Interviewer: The target is a nucleotidyltransferase domain-containing protein from the Bacteroidota/Chlorobiota group: MDQAAVLEIVHRYAEAIREKFEFNRLFLFGSYAKGSFHEDSDIDIAVVFSDFDNALYMQWELMRLRRDLDIRIEPHPFRERDFEVSNPLVHEILQSGLEIKAEKVQH

The starting nanobody, numbered sequentially along its chain, is: QVQLVESGGGVVQPGRSLRLSCAASGSISSINLIGWYRQAPGKQRELVASILISNDTTNYADSVKGRFTISRDNSKNTMYLQMNSLKPEDTAVYYCYALTFRFSGNELIFGGKYWGQGTQVTVSS

Predicted complex (target, then binder):
Amino acid sequence: MDQAAVLEIVHRYAEAIREKFEFNRLFLFGSYAKGSFHEDSDIDIAVVFSDFDNALYMQWELMRLRRDLDIRIEPHPFRERDFEVSNPLVHEILQSGLEIKAEKVQH
Amino acid sequence: QVQLVESGGGVVQPGRSLRLSCAASGSISSINLIGWYRQAPGKQRELVASILISNDTTNYADSVKGRFTISRDNSKNTMYLQMNSLKPEDTAVYYCYALTFRFSGNELIFGGKYWGQGTQVTVSS
């Protein structure tokens, strides 16, 4: 998978998540963010929520949303309070990840 | 704002070729990814091919690899889809598509998604 495909997939995935859930931040990280990917690389996506009650349910829903997009998407949900640099994964996300945002829509 | 206008569709026999064109106008300097989707009757719109403007990196659906080629002419703000060895399953409305985004530090900020009006391609004997 090339870079153009990954950016398009990430855009579509972020849109799909926003339709069902409110989240604070979303990141592309791992090999695709660093440019060290190959055809079978996971598309690692971190999603930071204010909170959620059931981590297993959130993981399940995020995995279900990739179904019509790309099965290489690997979602990583976080609560805001757990999204801190003491977690090695969060450190990687903040150091080499790419935060994905959308322009605000005017009313 | 970005406007996209497709042309080049038509009716052709299996095994023949067509070339689709997509002319872009408006705020075209903001386009970062441009390409083609298609939608057959009763099916969802699917990606056919795309090109990343910054480095001309291309992406193709598996069903069209080796048969279709995406290219662009920067001097005319026009993108092309060369479709060779056409099959009946390629019958669809083909849409030009553009995605705008910008970088700001370590952020990727998506602006908008733009679609052309569509052009019909029919492959039948």
């Amino acid at each position: 998978m090339d870079q153009a495909a990954v950016l398009e997939i990430v855009h579509r995935y972020a849109e799909a998540i926003r339709e069902k859930f409110e989240f604070n931040r979303l990141f592309l990280f791992g090999s695709y963010a660093k440019g060290s990917f190959h055809e079978d690389s996971d598309i690692d996506i971190a999603v930071v929520f204010s909170d959620f009650d059931n981590a297993l349910y959130m993981q399940w829903e995020l995995m279900r949303l990739r179904r019509d997009l790309d099965i290489r998407i690997e979602p990583h949900p976080f609560r805001e309070r757990d999204f801190e640099v003491s977690n090695p994964l969060v450190h990687e996300i903040l150091q080499s990840g790419l935060e994905i945002k959308a322009e605000k829509v005017q009313h | 704002q970005v406007q996209l206008v497709e042309s080049g569709g038509g009716v052709v026999q299996p095994g023949r070729s067509l070339r689709l064109s997509c002319a872009a106008s408006g705020s075209i300097s903001s386009i970062n990814l441009i390409g083609w989707y298609r939608q057959a009757p009763g099916k969802q719109r699917e990606l056919v091919a795309s090109i990343l403007i910054s480095n001309d990196t291309t992406n193709y659906a598996d069903s069209v690899k080796g048969r279709f080629t995406i290219s662009r002419d920067n001097s005319k703000n026009t993108m092309y889809l060369q479709m060779n060895s056409l099959k009946p399953e390629d019958t669809a409305v083909y849409y030009c598509y553009a995605l705008t985004f910008r970088f700001s530090g370590n952020e990727l900020i998506f602006g908008g998604k733009y679609w052309g009006q569509g052009t019909q391609v029919t492959v039948s004997s």

All structures and binding effects here come from computation, not measurement.

What happens on changing the binder's threonine 58 to isoleucine?

Designer: The mutant is predicted to bind more weakly. Thr58, in CDR2, only grazes the target's Asp2, and the mutant has no reliable pose. So slight a contact doesn't explain the loss.

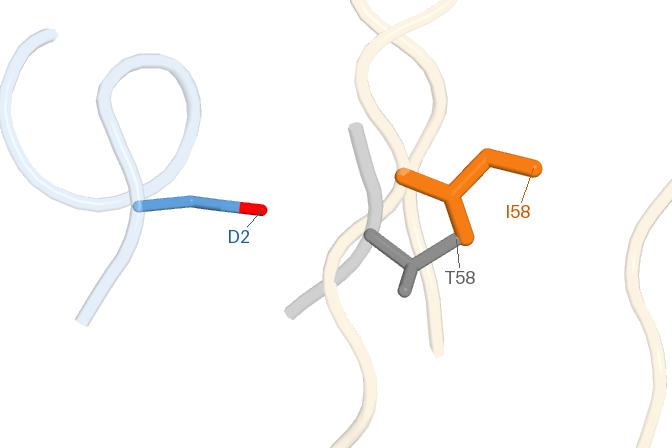
Threonine 58 to isoleucine near target Asp2, with the old side chain gray, the new orange and target residues blue. The close-ups each come from a single predicted structure, whose polar contacts are dashed; the text goes by what most predictions agree on, which may be fewer bonds.

Interviewer: In CDR3, what about phenylalanine 101 to tyrosine, phenylalanine 103 to glycine and glycine 111 to serine?

Designer: Predicted binding is much weaker, with no dependable pose. The phenylalanines rest against the target's Leu7 and Leu98, respectively. Adding a hydroxyl and removing a ring may spoil that hydrophobic packing, though no single mutation can be blamed.

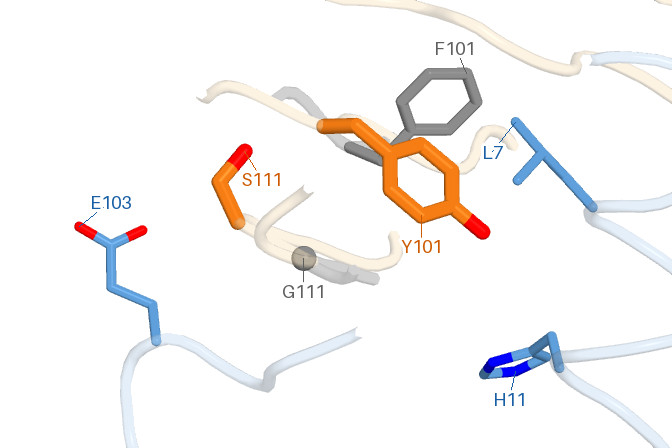
Phenylalanine 101 to tyrosine and glycine 111 to serine, with target Leu7, His11 and Glu103.

Interviewer: And asparagine 59 to threonine, arginine 102 to glycine and phenylalanine 110 to tyrosine?

Designer: This mutant is expected to bind far more weakly. In the parent, Asn59 touches target Ala5, Arg102 forms a salt bridge with target Glu103, and Phe110 lies against target His11 and Ile100. The new pose is uncertain, but glycine cannot keep that bridge.

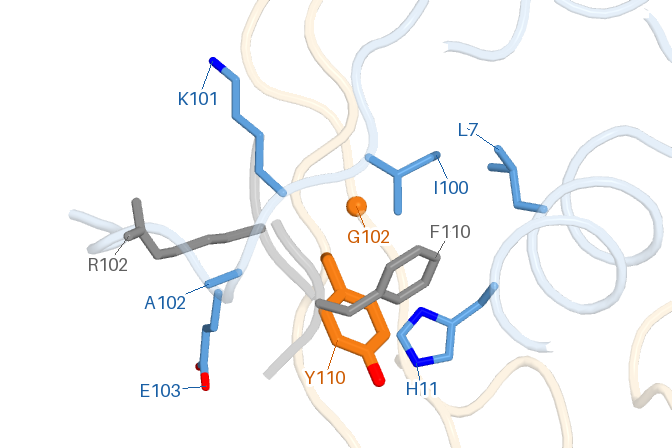
Phenylalanine 110 to tyrosine and arginine 102 to glycine, with target His11, Ile100 and Glu103.

Interviewer: Leucine 108 to isoleucine, with phenylalanine 110 to lysine?

Designer: Much weaker binding is predicted, without a convincing pose. Both positions normally make backbone hydrogen bonds along the target, involving its Glu99, Lys101 and Glu103, while their side chains cover its Ile100. Altered branching or a charge could disturb that arrangement.

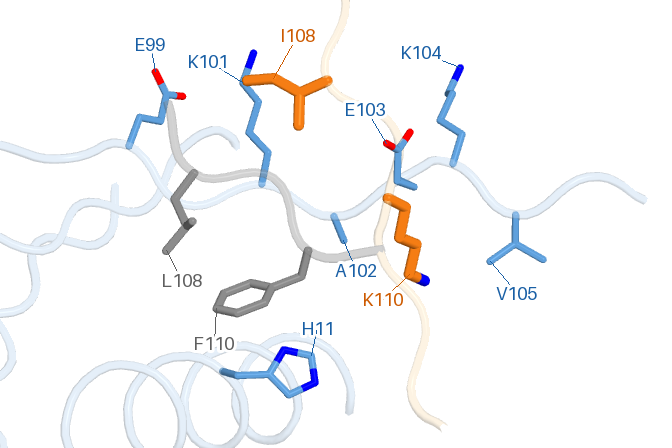
Leucine 108 to isoleucine and phenylalanine 110 to lysine, overlaid on the parent's pose near target His11, Glu99 and Lys101.

Interviewer: Leucine 99 to glutamate, isoleucine 109 to valine and phenylalanine 110 to leucine?

Designer: The combination is predicted to bind far more weakly and cannot be placed reliably. It puts a charge where leucine meets target His11 and shrinks two neighboring hydrophobic side chains, plausibly costing packing.

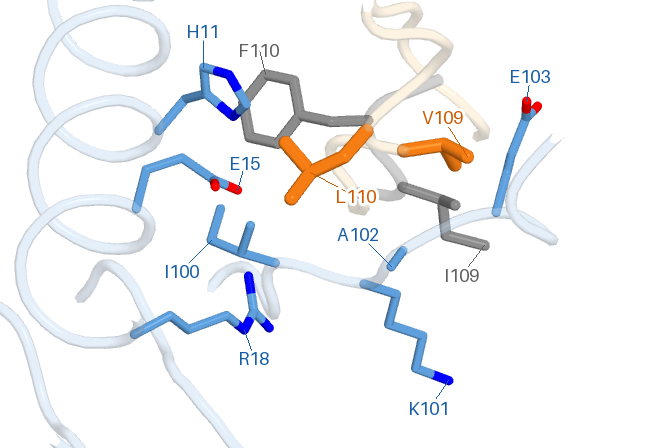
Phenylalanine 110 to leucine and isoleucine 109 to valine, with target His11, Ile100 and Lys101.

Interviewer: Threonine 58 to lysine, glutamate 107 to arginine and phenylalanine 110 to lysine?

Designer: Computed binding weakens sharply, leaving no clear pose. Arginine could relieve the repulsion between binder Glu107 and target Glu99, but it gives up a salt bridge to target Lys101. The ring at 110 goes too.

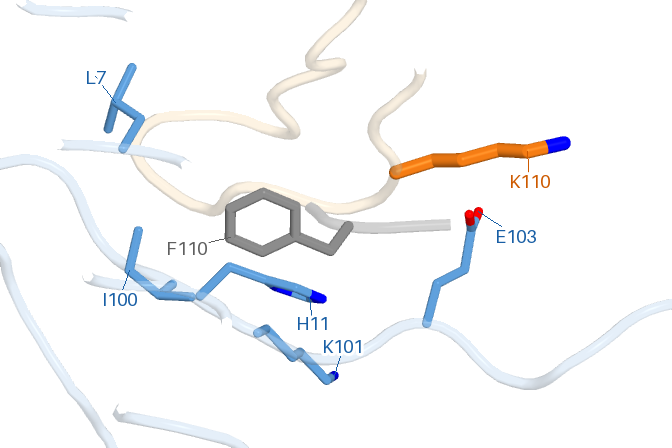
Phenylalanine 110 to lysine, with target His11 and Ile100.

Interviewer: What does leucine 99 to tyrosine do alone?

Designer: That mutant is predicted to bind much more weakly. The leucine fits against target His11, and a bulky ring may lack room there, though there is no trustworthy pose to confirm it.

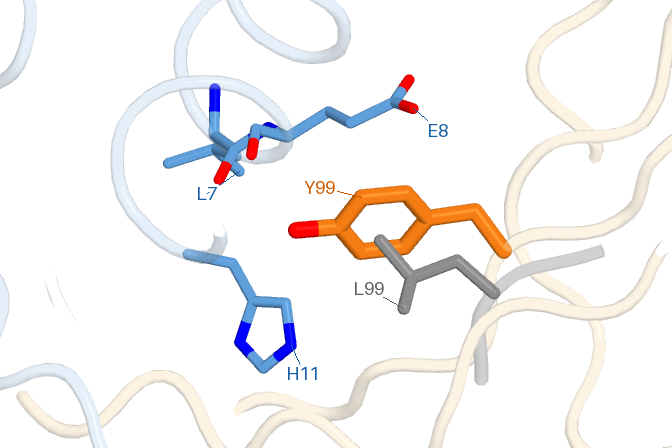
Leucine 99 to tyrosine, with target Leu7, Glu8 and His11.

Interviewer: Leucine 108 to tryptophan, plus glycine 111 to asparagine?

Designer: Predicted binding is far weaker, and the pose unresolved. The leucine sits against target Leu98 and Ile100, and the glycine skims target Glu103. Either larger replacement might crowd the paired backbones.

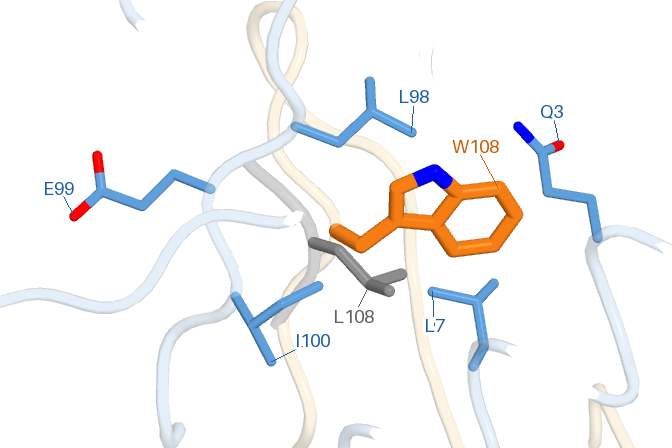
Leucine 108 to tryptophan, with target Leu7, Leu98 and Ile100.

Interviewer: In CDR2, threonine 57 to asparagine?

Designer: It is predicted to bind more tightly and becomes the parent. Threonine simply leans on target Asp2, whereas asparagine hydrogen-bonds to the backbone of target Gln3 and Ala4. Its amide probably suits the exposed backbone groups where that helix begins. Binder Leu52 also gains contact with target Leu7.

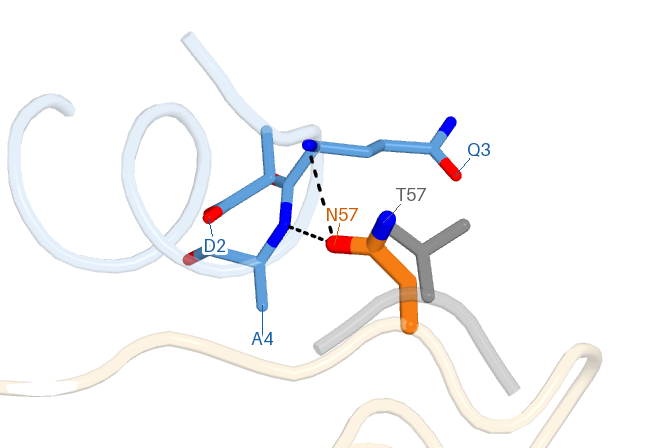
Threonine 57 to asparagine, with target Asp2, Gln3 and Ala4.

Interviewer: Phenylalanine 101 to leucine?

Designer: On this parent, the prediction is much weaker binding, with no settled pose. The ring covers target Leu7, and a smaller side chain may leave this version of CDR3 poorly supported.

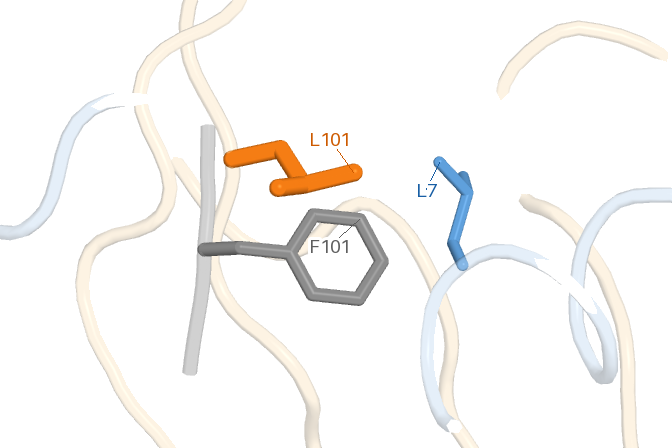
Phenylalanine 101 to leucine, beside target Leu7.

Interviewer: Serine 104 to glutamate and glycine 112 to proline?

Designer: The mutant is predicted to bind more tightly, so both carry forward. Position 104 has no lasting target contact before or after, and the proline just brushes target Glu103. It may stiffen CDR3, but the two effects can't be separated.

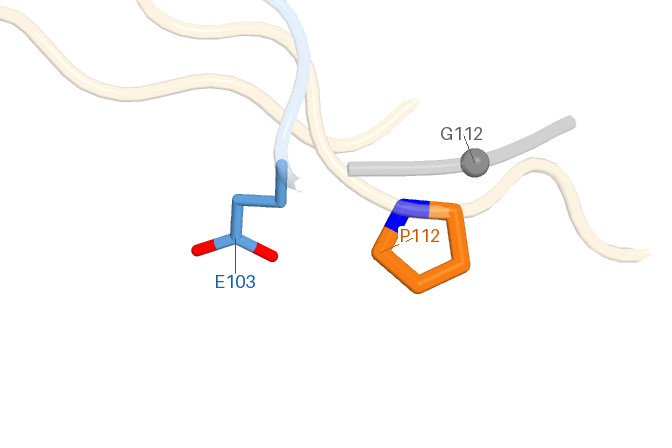
Glycine 112 to proline, beside target Glu103.

Interviewer: Leucine 52 to phenylalanine, asparagine 59 to tyrosine and arginine 102 to lysine?

Designer: Modelled binding is much weaker. Position 52 trades target Gln3 and Leu7 for Ala4, tyrosine keeps only target Ala5, and lysine loses the salt bridge to target Glu103. Binder Asn55 and Asn57 lose their hydrogen bonds to target Gln3, suggesting the rings displace CDR2.

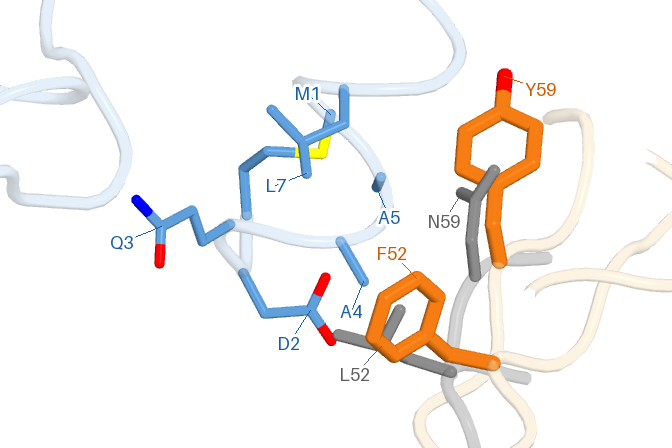
Asparagine 59 to tyrosine and leucine 52 to phenylalanine, with target Gln3, Ala4 and Ala5.

Interviewer: Phenylalanine 110 to lysine by itself?

Designer: It is predicted to bind far more weakly, with no credible pose. A charged, flexible chain seems a poor substitute for the ring against target His11 and Ile100.

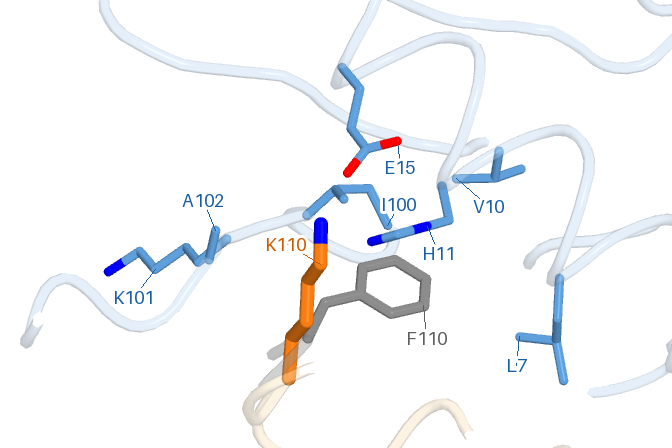
Phenylalanine 110 to lysine, overlaid on the parent's pose near target His11 and Ile100.

Interviewer: And phenylalanine 110 to leucine?

Designer: Predicted binding weakens, though less severely. Leucine keeps the same packing partners and backbone hydrogen bonds, but binder Asn57 loses its bonds to target Gln3 and Ala4. Hydrophobicity apparently preserves the pose, while the ring may fill the site better.

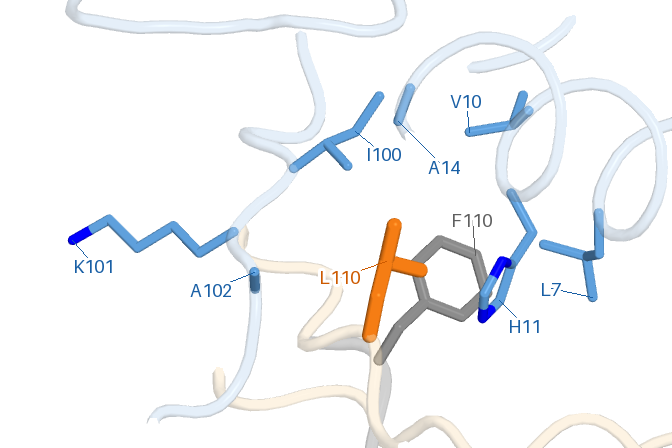
Phenylalanine 110 to leucine, with target Val10, His11 and Ile100.

Interviewer: Asparagine 32 to glycine, threonine 100 to leucine and lysine 113 to arginine?

Designer: The mutant is predicted to bind about as tightly, so the parent stays. Positions 32 and 100 make no stable target contact. Arginine trades lysine's salt bridge with target Glu15 for a hydrogen bond to target His11, perhaps an even exchange.

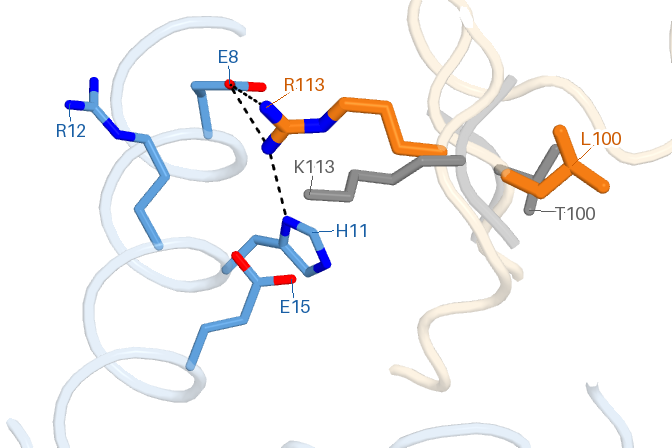
Lysine 113 to arginine and threonine 100 to leucine, with target His11 and Glu15.

Interviewer: What about phenylalanine 101 to leucine on the current parent?

Designer: Predicted binding is essentially unchanged, and the mutation isn't kept. Leucine hardly reaches target Leu7, but binder Phe103 and Leu108 move onto it. The parent now carries Glu104 and Pro112, which may let the loop tolerate a previously costly change.

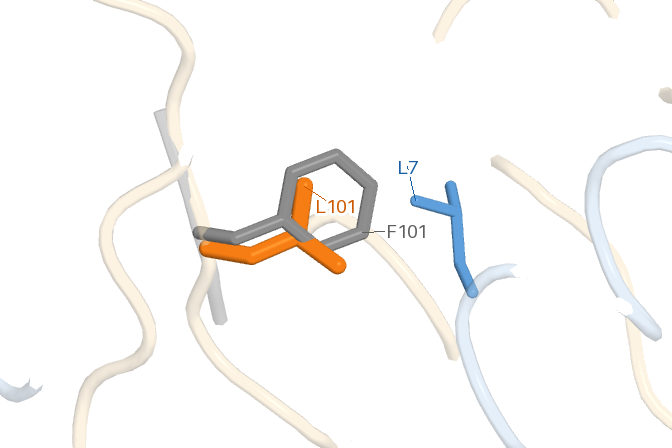
Phenylalanine 101 to leucine, beside target Leu7.

Interviewer: Asparagine 32 to glycine, phenylalanine 101 to leucine and lysine 113 to arginine together?

Designer: This mutant is predicted to bind more tightly and becomes the parent. Gly32, in CDR1, stays off the target, and Leu101 only grazes it, while arginine keeps the bridge to target Glu15. Binder Leu33 and Phe103 gain packing against target Leu7, and framework Tyr37 hydrogen-bonds to target Glu8. The credit belongs to the combination.

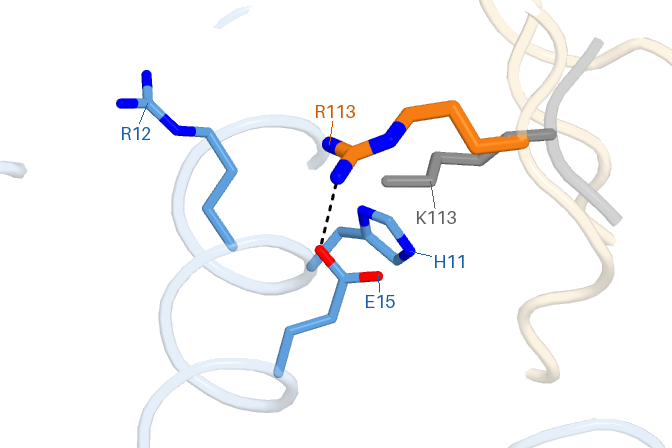
Lysine 113 to arginine, with target His11, Arg12 and Glu15.

Interviewer: Leucine 101 to methionine and leucine 108 to threonine?

Designer: Expected binding is far weaker. Methionine, like leucine, scarcely meets target Leu7. Threonine keeps the backbone bonds but loses contact with that leucine, as do binder Leu33 and Phe103. Backbone pairing seems insufficient without hydrophobic cover.

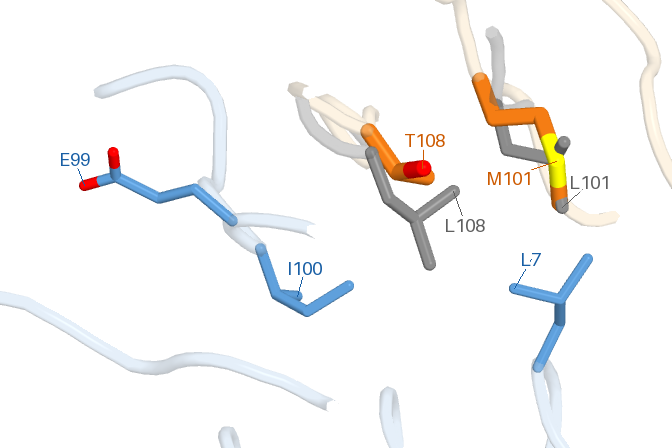
Leucine 108 to threonine and leucine 101 to methionine, with target Leu7, Glu99 and Ile100.

Interviewer: Threonine 58 to tryptophan, asparagine 59 to glycine and proline 112 to lysine?

Designer: It is predicted to bind more weakly. Tryptophan adds no real contact, glycine gives up packing against target Ala5, and lysine doesn't engage the target. Binder Phe103 and Phe110 lose target Leu7 and Val10, respectively, possibly reflecting a looser CDR3.

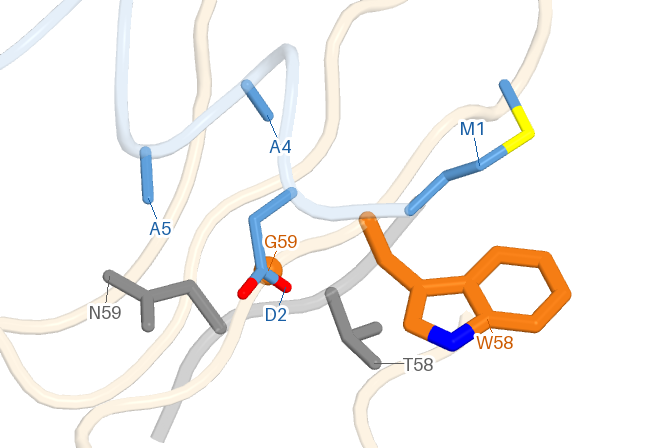
Asparagine 59 to glycine and threonine 58 to tryptophan, with target Asp2, Ala4 and Ala5.

Interviewer: Which design comes out best?

Designer: The one carrying Gly32, Asn57, Leu101, Glu104, Pro112 and Arg113. It is predicted to bind much more tightly than the start, with moderate confidence in its interface: QVQLVESGGGVVQPGRSLRLSCAASGSISSIGLIGWYRQAPGKQRELVASILISNDNTNYADSVKGRFTISRDNSKNTMYLQMNSLKPEDTAVYYCYALTLRFEGNELIFGPRYWGQGTQVTVSS

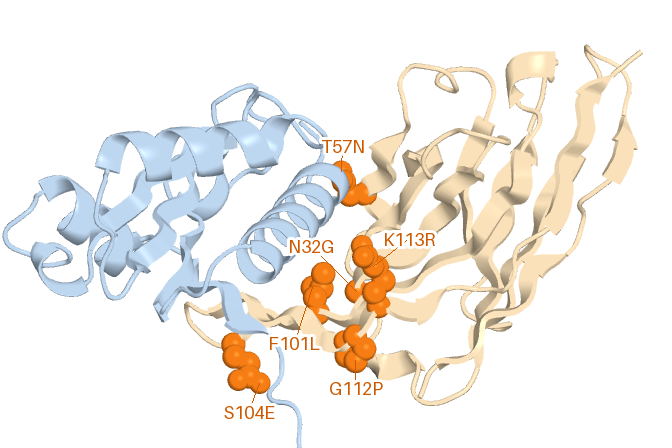
The final complex, with the target pale blue, the binder pale orange and the changed side chains as orange spheres.

Interviewer: So what does this target want from a binder?

Designer: The predictions favor a CDR3 whose positions 106, 108 and 110 pair with the backbone of target Glu99, Lys101 and Glu103. Hydrophobic side chains complete the fit: phenylalanine at 110 against target Val10, His11 and Ile100, leucine at 99 against target His11, and binder Leu33, Leu52, Phe103 and Leu108 around target Leu7.

Around that core, they favor asparagine at 57 for the start of the target helix, tyrosines at 37 and 97 for target Glu8, and binder Arg102, Glu107 and Arg113 opposite target Glu103, Lys101 and Glu15. They disfavor lysine or leucine at 110, tyrosine at 99 and isoleucine at 58, along with combinations that replace binder Leu108 or put large rings in CDR2. Whether position 101 can give up its ring appears to depend on the rest of the loop.